The binder covers a surface of helices and a connecting loop on a bacterial gamma-carboxymuconolactone decarboxylase, where nonpolar side chains lie among charged and polar ones. All structures and outcomes here are computed, not measured, with each effect inferred by comparing predicted interfaces.

The target sequence is: MTGHTGTSFPESRQFKDPEKQTRQKGAILTLDEEAIRNRTQETAKKLFGKGVKMDPPYLTWKAFDRELANDFSMFITGNLYSRTVLTLPERQMAACAILGAIRATDELKLHVNAALNVGCDPRKLTEIFFQMAPYAGMPAVNEALAVFREVLEEREEWPIARETAP

The starting binder, with 65 residues, is: PSVEEDAALARRLAAEIVDRAERGELTDEEAKEMVERFAEENGWSPPGAYVVVYRYIGQIEDARR

Backbone model:
């Protein structure tokens, strides 16, 4: 068994049969790689539209080490973000909560924009930021809300629409 | 190559993609092929190239509006 992923193998196996170890190597590897490529393109198009001004960190990674940059971009942007157990809005809400809690405000600003670009409801982002309080404290919440308002103002989407009652 | 040289290469590709897309002369599949060829020719991972190039596409489109 030579499990050489990502480098060119035909497969004769079916993904739906977990007991079947023999795969159509080319077809299965090609389908997984093609699905990852297509989702990576869609993810990049959706996330990095309006308001995302921060330089891409991939270029900085490459300047330190090309192989690490490529390995990490394949893991994060390729494999992780191609998974569909979470929708893109859910994935971005989780990222925003984590970045807010650790006070990484430049990265938070990028990901608040990304969340809004993929259609995350800003009322849900509000809930996410307030939910941080029991775990990260109100200073983190206040800072995240300040970043969030700044992003909304730059996008001309402030204030947040409330319940749509007449 | 330096960060600046890599950025310049990716910005040129992003501009070409935006220009062709604005003329209605580029499908999504063709854009994907351009980015993947760029990645292969320059030793980038495809996901890295997608993130960088599409970020620059977004910046160009924002500036032209």
């Amino acid at each position: 068994m030579t499990g050489h992923t990502g480098t060119s193998f035909p497969e004769s196996r079916q993904f739906k049969d977990p007991e079947k170890q023999t795969r159509q190597k080319g077809a299965i590897l090609t389908l997984d790689e093609e699905a990852i490529r297509n989702r990576t393109q869609e993810t990049a198009k959706k996330l990095f539209g309006k308001g995302v001004k921060m330089d891409p960190p991939y270029l900085t990674w490459k300047a330190f080490d090309r192989e690490l940059a490529n390995d990490f971009s394949m893991f994060i942007t390729g494999n992780l973000y191609s998974r569909t157990v979470l929708t893109l809005p859910e994935r971005q809400m989780a990222a925003c909560a984590i970045l807010g809690a650790i006070r990484a405000t430049d990265e938070l600003k990028l990901h608040v924009n990304a969340a809004l670009n993929v259609g995350c409801d800003p009322r849900k982002l509000t809930e996410i930021f307030f939910q941080m309080a029991p775990y990260a404290g109100m200073p983190a919440v206040n800072e995240a809300l300040a970043v969030f308002r700044e992003v909304l103002e730059e996008r001309e989407e402030w204030p947040i629409a409330r319940e749509t009652a007449p | 190559p330096s960060v600046e040289e890599d950025a310049a290469l990716a910005r040129r590709l992003a501009a070409e993609i935006v220009d062709r897309a604005e003329r209605g002369e580029l499908t999504d599949e063709e854009a994907k092929e351009m980015v993947e060829r760029f990645a292969e020719e320059n030793g980038w991972s495809p996901p890295g190239a997608y993130v960088v190039v599409y970020r620059y596409i977004g910046q160009i489109e924002d500036a032209r509006r």

The binder has three helices and meets the target mainly through helix 3 and the loop before it. Edits always refer to the binder. Each mutant is built on, and compared with, the best design so far, called the incumbent.

Problem: If the V51L mutant were made, would it be expected to lose grip on the target?

Solution: No, its predicted grip tightens. In helix 3, the binder's V51 rests on target F48 and T77. Leucine keeps both and also reaches target A44 and P56, so the longer side chain probably fills this largely nonpolar site more fully. V51L is carried forward.

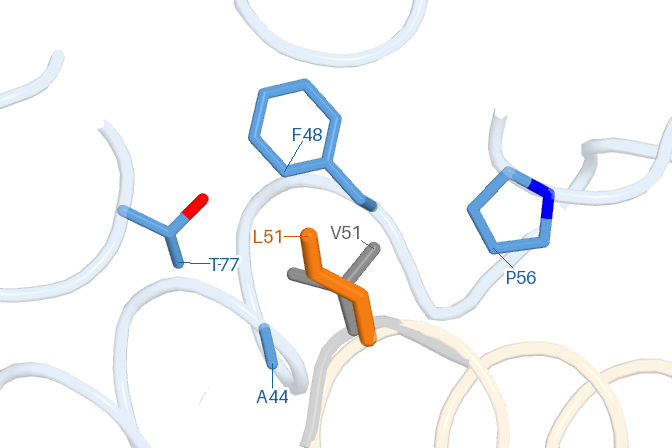
V51L is shown with the old side chain gray, the new one orange, and target A44, F48, P56 and T77 blue. Here and below, any dashes link polar atoms that lie close in one sampled model; the description keeps to bonds found in a majority of the models.

Problem: Is the binder predicted to bind the target better with E29N/R55N?

Solution: No, worse. E29N, in helix 2, removes a negative charge near target E34, which should be harmless. In helix 3, the binder's R55 hydrogen-bonds to the backbone of target F48 and M54 and lies against target V52 and P56; asparagine keeps only P56. A short polar group may suit this greasy patch poorly, though neither edit is tested alone. The incumbent stays.

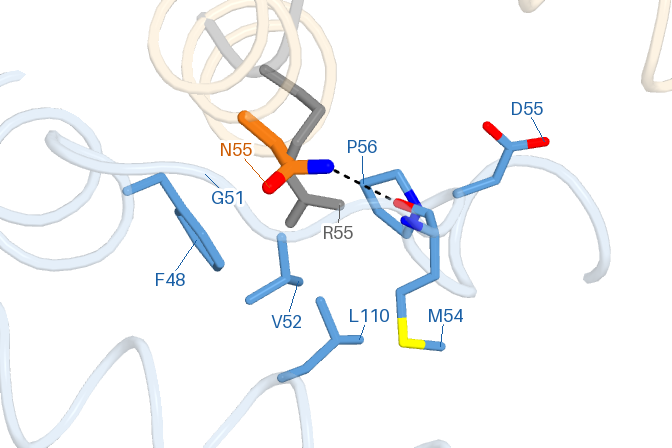
R55N is shown near target F48, V52, M54 and P56.

Problem: Pick the right word for the R55V/D62E mutant's predicted binding: stronger or weaker?

Solution: Stronger. Valine gives up arginine's backbone hydrogen bonds but, unlike asparagine, stays against both target V52 and P56, suggesting that nonpolar contact matters more here. Further along helix 3, D62E trades a salt bridge with target K50 for one with target K53 and adds a hydrogen bond to the backbone of target G51. The binder's R11 also pairs with target D55. Either edit could be responsible, and both are kept.

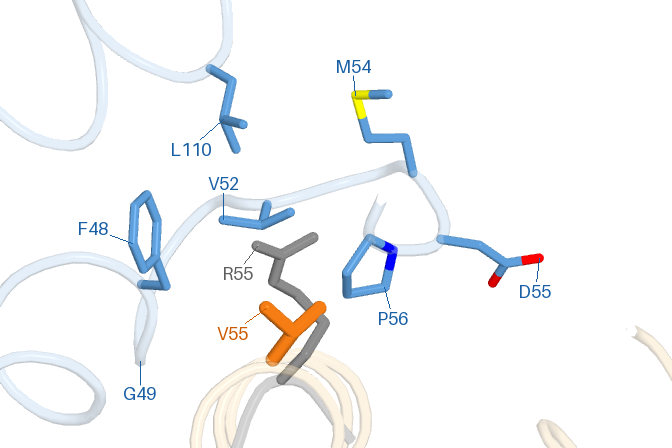
R55V is shown near target F48, V52, M54 and P56.

Problem: What happens to predicted binding when the binder carries A7L/S45Y?

Solution: It probably deteriorates sharply. A7L, in helix 1, turns a glancing contact with target L59 into a firm one. In the loop, S45Y keeps its backbone hydrogen bonds but loses serine's bond to target S73, and the binder's P47 comes away from target S73 and M74. The bulky ring likely crowds a site suited to a small polar side chain. Both edits are dropped.

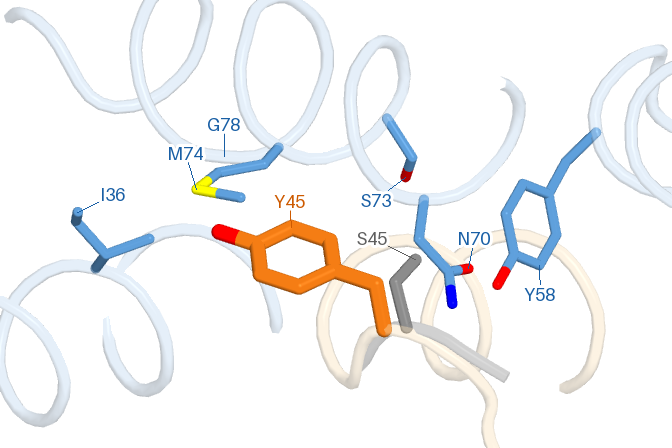
S45Y is shown near target Y58, N70, S73 and M74.

Problem: Would the A7E/Y50G mutant be expected to lose grip on the target?

Solution: Yes, its modelled grip loosens. A7E puts a negative charge near target D55, whose salt bridge with the binder's R11 disappears. Y50G strips helix 3 of a ring lying on target T40 and Q41, leaving a glycine that only grazes target A44. Repulsion and lost packing are both plausible causes, and the incumbent stands.

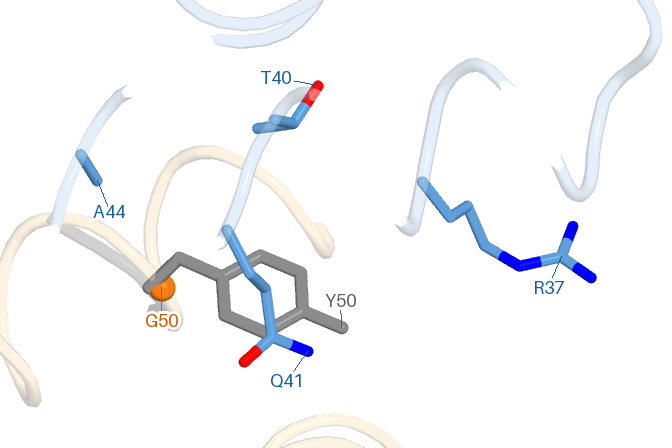
Y50G is shown near target R37, T40, Q41 and A44.

Problem: Does the model have the binder binding better with Y50N/V52S?

Solution: No, worse. Asparagine at binder position 50 still meets target Q41 but not T40. Also in helix 3, the binder's V52 sits against target P56, Y58 and L59, whereas serine reaches only P56. Both edits put smaller, polar side chains in place of good packing groups, which probably explains the decline. Neither is kept.

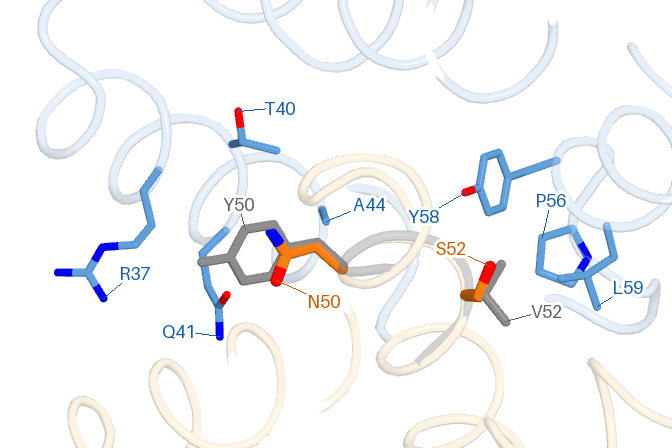
Y50N and V52S are shown near target T40, Q41, P56, Y58 and L59.

Problem: Is the P46L mutant's predicted binding stronger or weaker?

Solution: Weaker. The binder's P46, at the start of helix 3, only brushes target M74, while leucine leans on target R37. No steady contact is lost, so the contacts do not explain the result. Proline's rigidity may help set the turn into the helix, and the incumbent retains it.

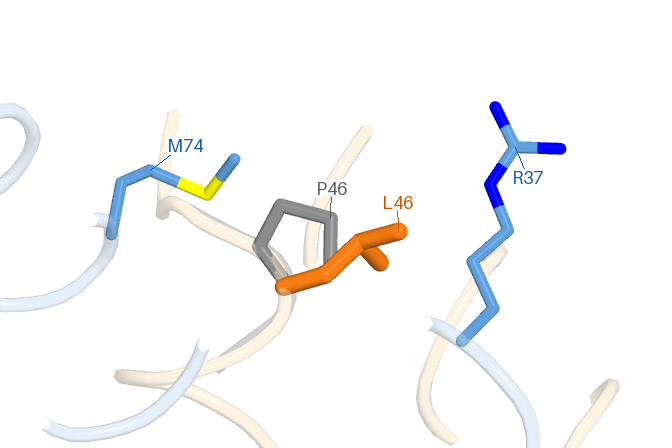
P46L is shown near target R37 and M74.

Problem: What is expected to happen to binding when the binder carries P47L?

Solution: It probably deteriorates a great deal. Early in helix 3, the binder's P47 nestles among target T40, S73, M74, T77 and G78. Leucine picks up target R37 but loses T77 and G78, and the binder's G43 and S45 lose hydrogen bonds to target N70 and S73, respectively. The hollow seems to fit a compact ring, with a larger side chain disturbing the neighbouring loop. The edit is discarded.

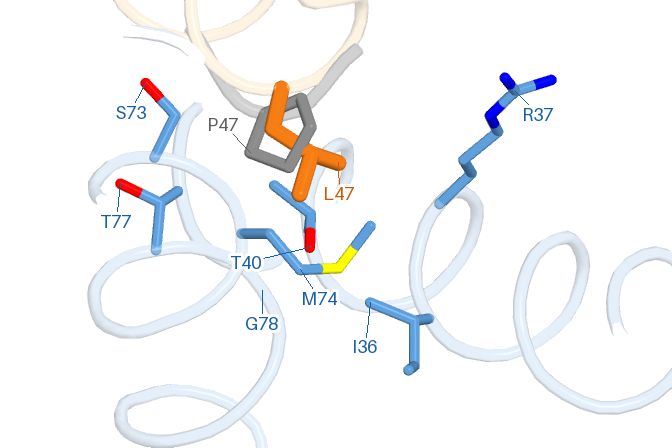
P47L is shown near target R37, T40, S73, M74, T77 and G78.

Problem: If the V3F/E36G mutant were made, would its modelled grip loosen?

Solution: No, it stays about the same. In helix 1, V3F extends a contact with target L59 to target D55 and T60 as well. In helix 2, E36G removes a salt bridge with target R37. Gain and loss may cancel, or both positions may matter little. The incumbent is unchanged.

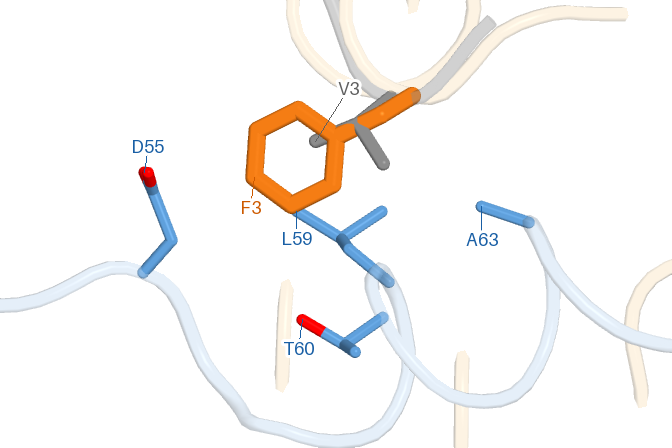
V3F is shown near target D55, L59, T60 and A63.

Problem: Is the binder expected to bind the target better with D6E/G58A?

Solution: No, far worse. In helix 1, D6E preserves the salt bridge with target K62 but no longer packs against that lysine. In helix 3, G58A presses a methyl group against target G49, which glycine hardly reaches. These modest changes do not explain so large a drop, although space beside target G49 may be tight. Both edits are dropped.

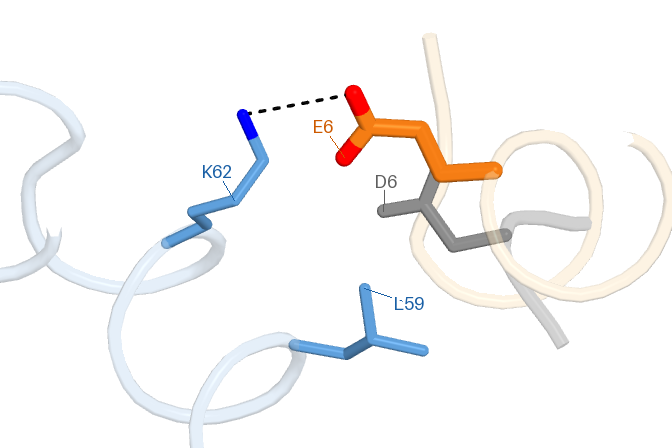
D6E is shown near target L59 and K62.

Problem: Stronger or weaker: which describes the N42L/S45V mutant's computed binding?

Solution: Much weaker. At the end of helix 2, N42L turns a faint contact with target K62 into no lasting contact. S45V removes the loop's hydrogen bonds to target S73 and Y58. Valine and tyrosine both lose the S73 bond, which points to a need for serine's small hydroxyl side chain, though each comes with a second edit. The incumbent stays.

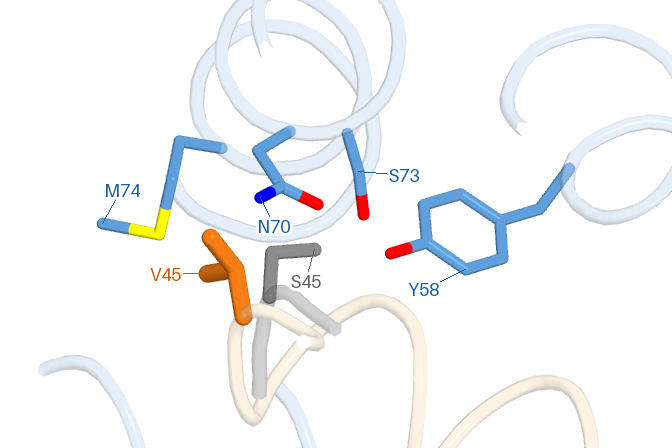
S45V is shown near target Y58, N70, S73 and M74.

Problem: What does the model predict for binding when the binder carries W44F/G48A?

Solution: Binding probably improves. In the loop, phenylalanine covers the same target residues as tryptophan: Y58, L59 and K62. G48A adds a methyl group that settles on target Y58, and alanine generally steadies a helix better than glycine. These effects may outweigh the loss of a salt bridge to target K45 and a backbone hydrogen bond to target Y58. The credit cannot be divided, and both edits join the incumbent.

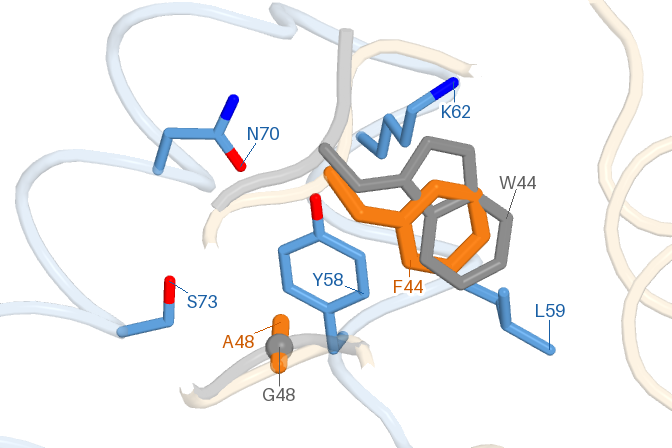
W44F and G48A are shown near target Y58, L59, K62 and S73.

Problem: Would the P47D/V52I mutant be predicted to lose grip on the target?

Solution: Yes, its predicted grip loosens greatly. V52I keeps its contacts with target P56 and L59 and adds Y58. Aspartate at binder position 47 leaves target T40 and G78 and hydrogen-bonds to target S73, while the binder's S45 loses its own bond there. Placing a charge in the proline's hollow is the likelier cause, especially as leucine also fares badly there. Neither edit is kept.

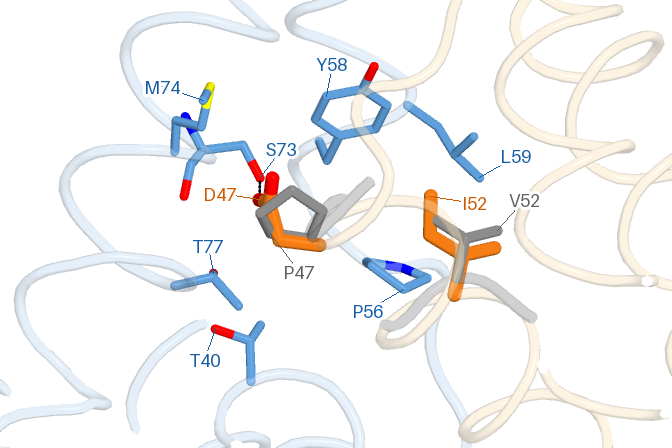
P47D and V52I are shown near target T40, P56, Y58, L59, S73, M74 and T77.

Problem: Does the binder bind the target better in the model with E36Q/V55I?

Solution: No, worse. E36Q gives up the salt bridge and packing with target R37. Isoleucine at binder position 55 meets target F48, V52 and P56, just as valine does, but the binder's L51 loses touch with target P56. The extra bulk may nudge that neighbour aside; the salt bridge is a less certain cause, since V3F/E36G loses it without a net cost. The incumbent holds.

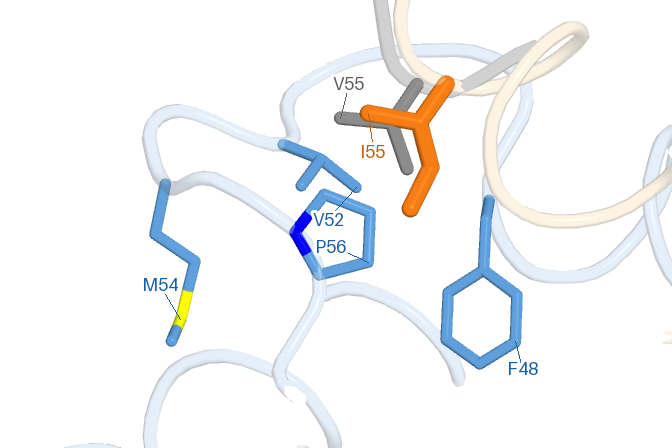
V55I is shown near target F48, V52, M54 and P56.

Problem: Pick the word for the Y50F mutant's expected binding: stronger or weaker?

Solution: Neither; about equal. Phenylalanine keeps tyrosine's contact with target Q41 and also touches target T40. The hydroxyl therefore seems dispensable, and the poorer mutants with glycine or asparagine here are consistent with the ring doing the work. The incumbent keeps tyrosine.

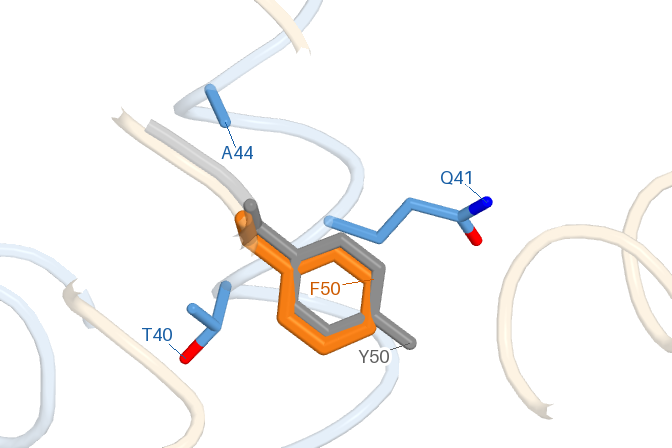
Y50F is shown near target T40, Q41 and A44.

Problem: What happens to modelled binding when the binder carries R11P/F44Y?

Solution: It probably deteriorates severely. Tyrosine at binder position 44 keeps phenylalanine's contacts with target Y58, L59 and K62. R11P removes the salt bridge to target D55 and puts a helix breaker inside helix 1, where the binder's V3 and D6 lose their packing against target L59 and K62, respectively. A distorted helix is the likelier explanation, though the added hydroxyl may contribute. Both edits are dropped.

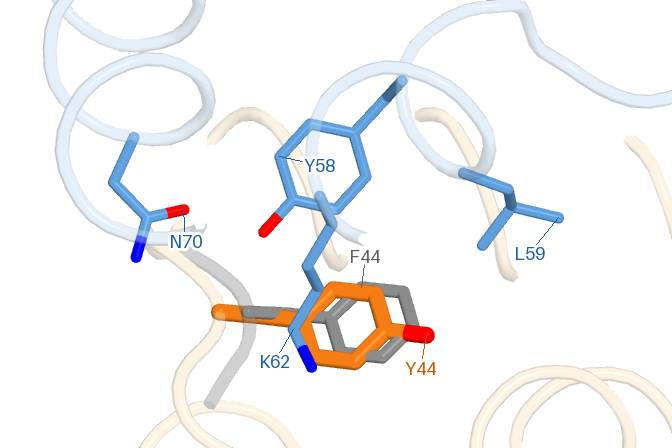
F44Y is shown near target Y58, L59, K62 and N70.

The best design overall carries W44F/G48A/V51L/R55V/D62E. It is predicted to bind far better than the starting binder, and its interface is modelled with confidence.

Its sequence is: PSVEEDAALARRLAAEIVDRAERGELTDEEAKEMVERFAEENGFSPPAAYLVVYVYIGQIEEARR

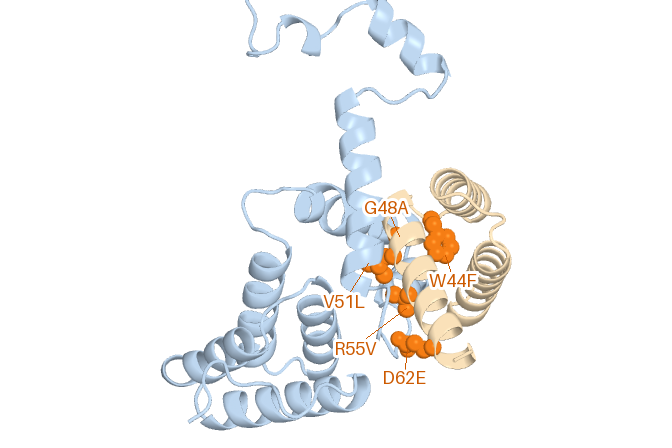
The final complex is shown with the target pale blue, the binder pale orange, and side chains that differ from the start as orange spheres.

For this target, the predictions favor nonpolar side chains of well-matched size along binder helix 3: leucine at 51 and valine at 55 against target F48 and P56, valine at 52 against target P56 and L59, alanine at 48 on target Y58, and an aromatic ring at 50 over target Q41. Where the loop enters that helix, they favor phenylalanine at 44, serine at 45 bonding to target S73, and prolines at 46 and 47, the latter seated among target T40, M74, T77 and G78. Around this core, the favored design pairs binder D6 with target K62 and binder R11 with target D55, and has glutamate at 62 reaching the target's loop. Only the gain from leucine at 51 is shown in isolation.

The predictions argue most strongly against replacing binder S45 or P47. With less certainty, they also discourage small polar residues at binder positions 50, 52 and 55, extra bulk at 58, a negative charge at 7 beside target D55, and proline inside helix 1.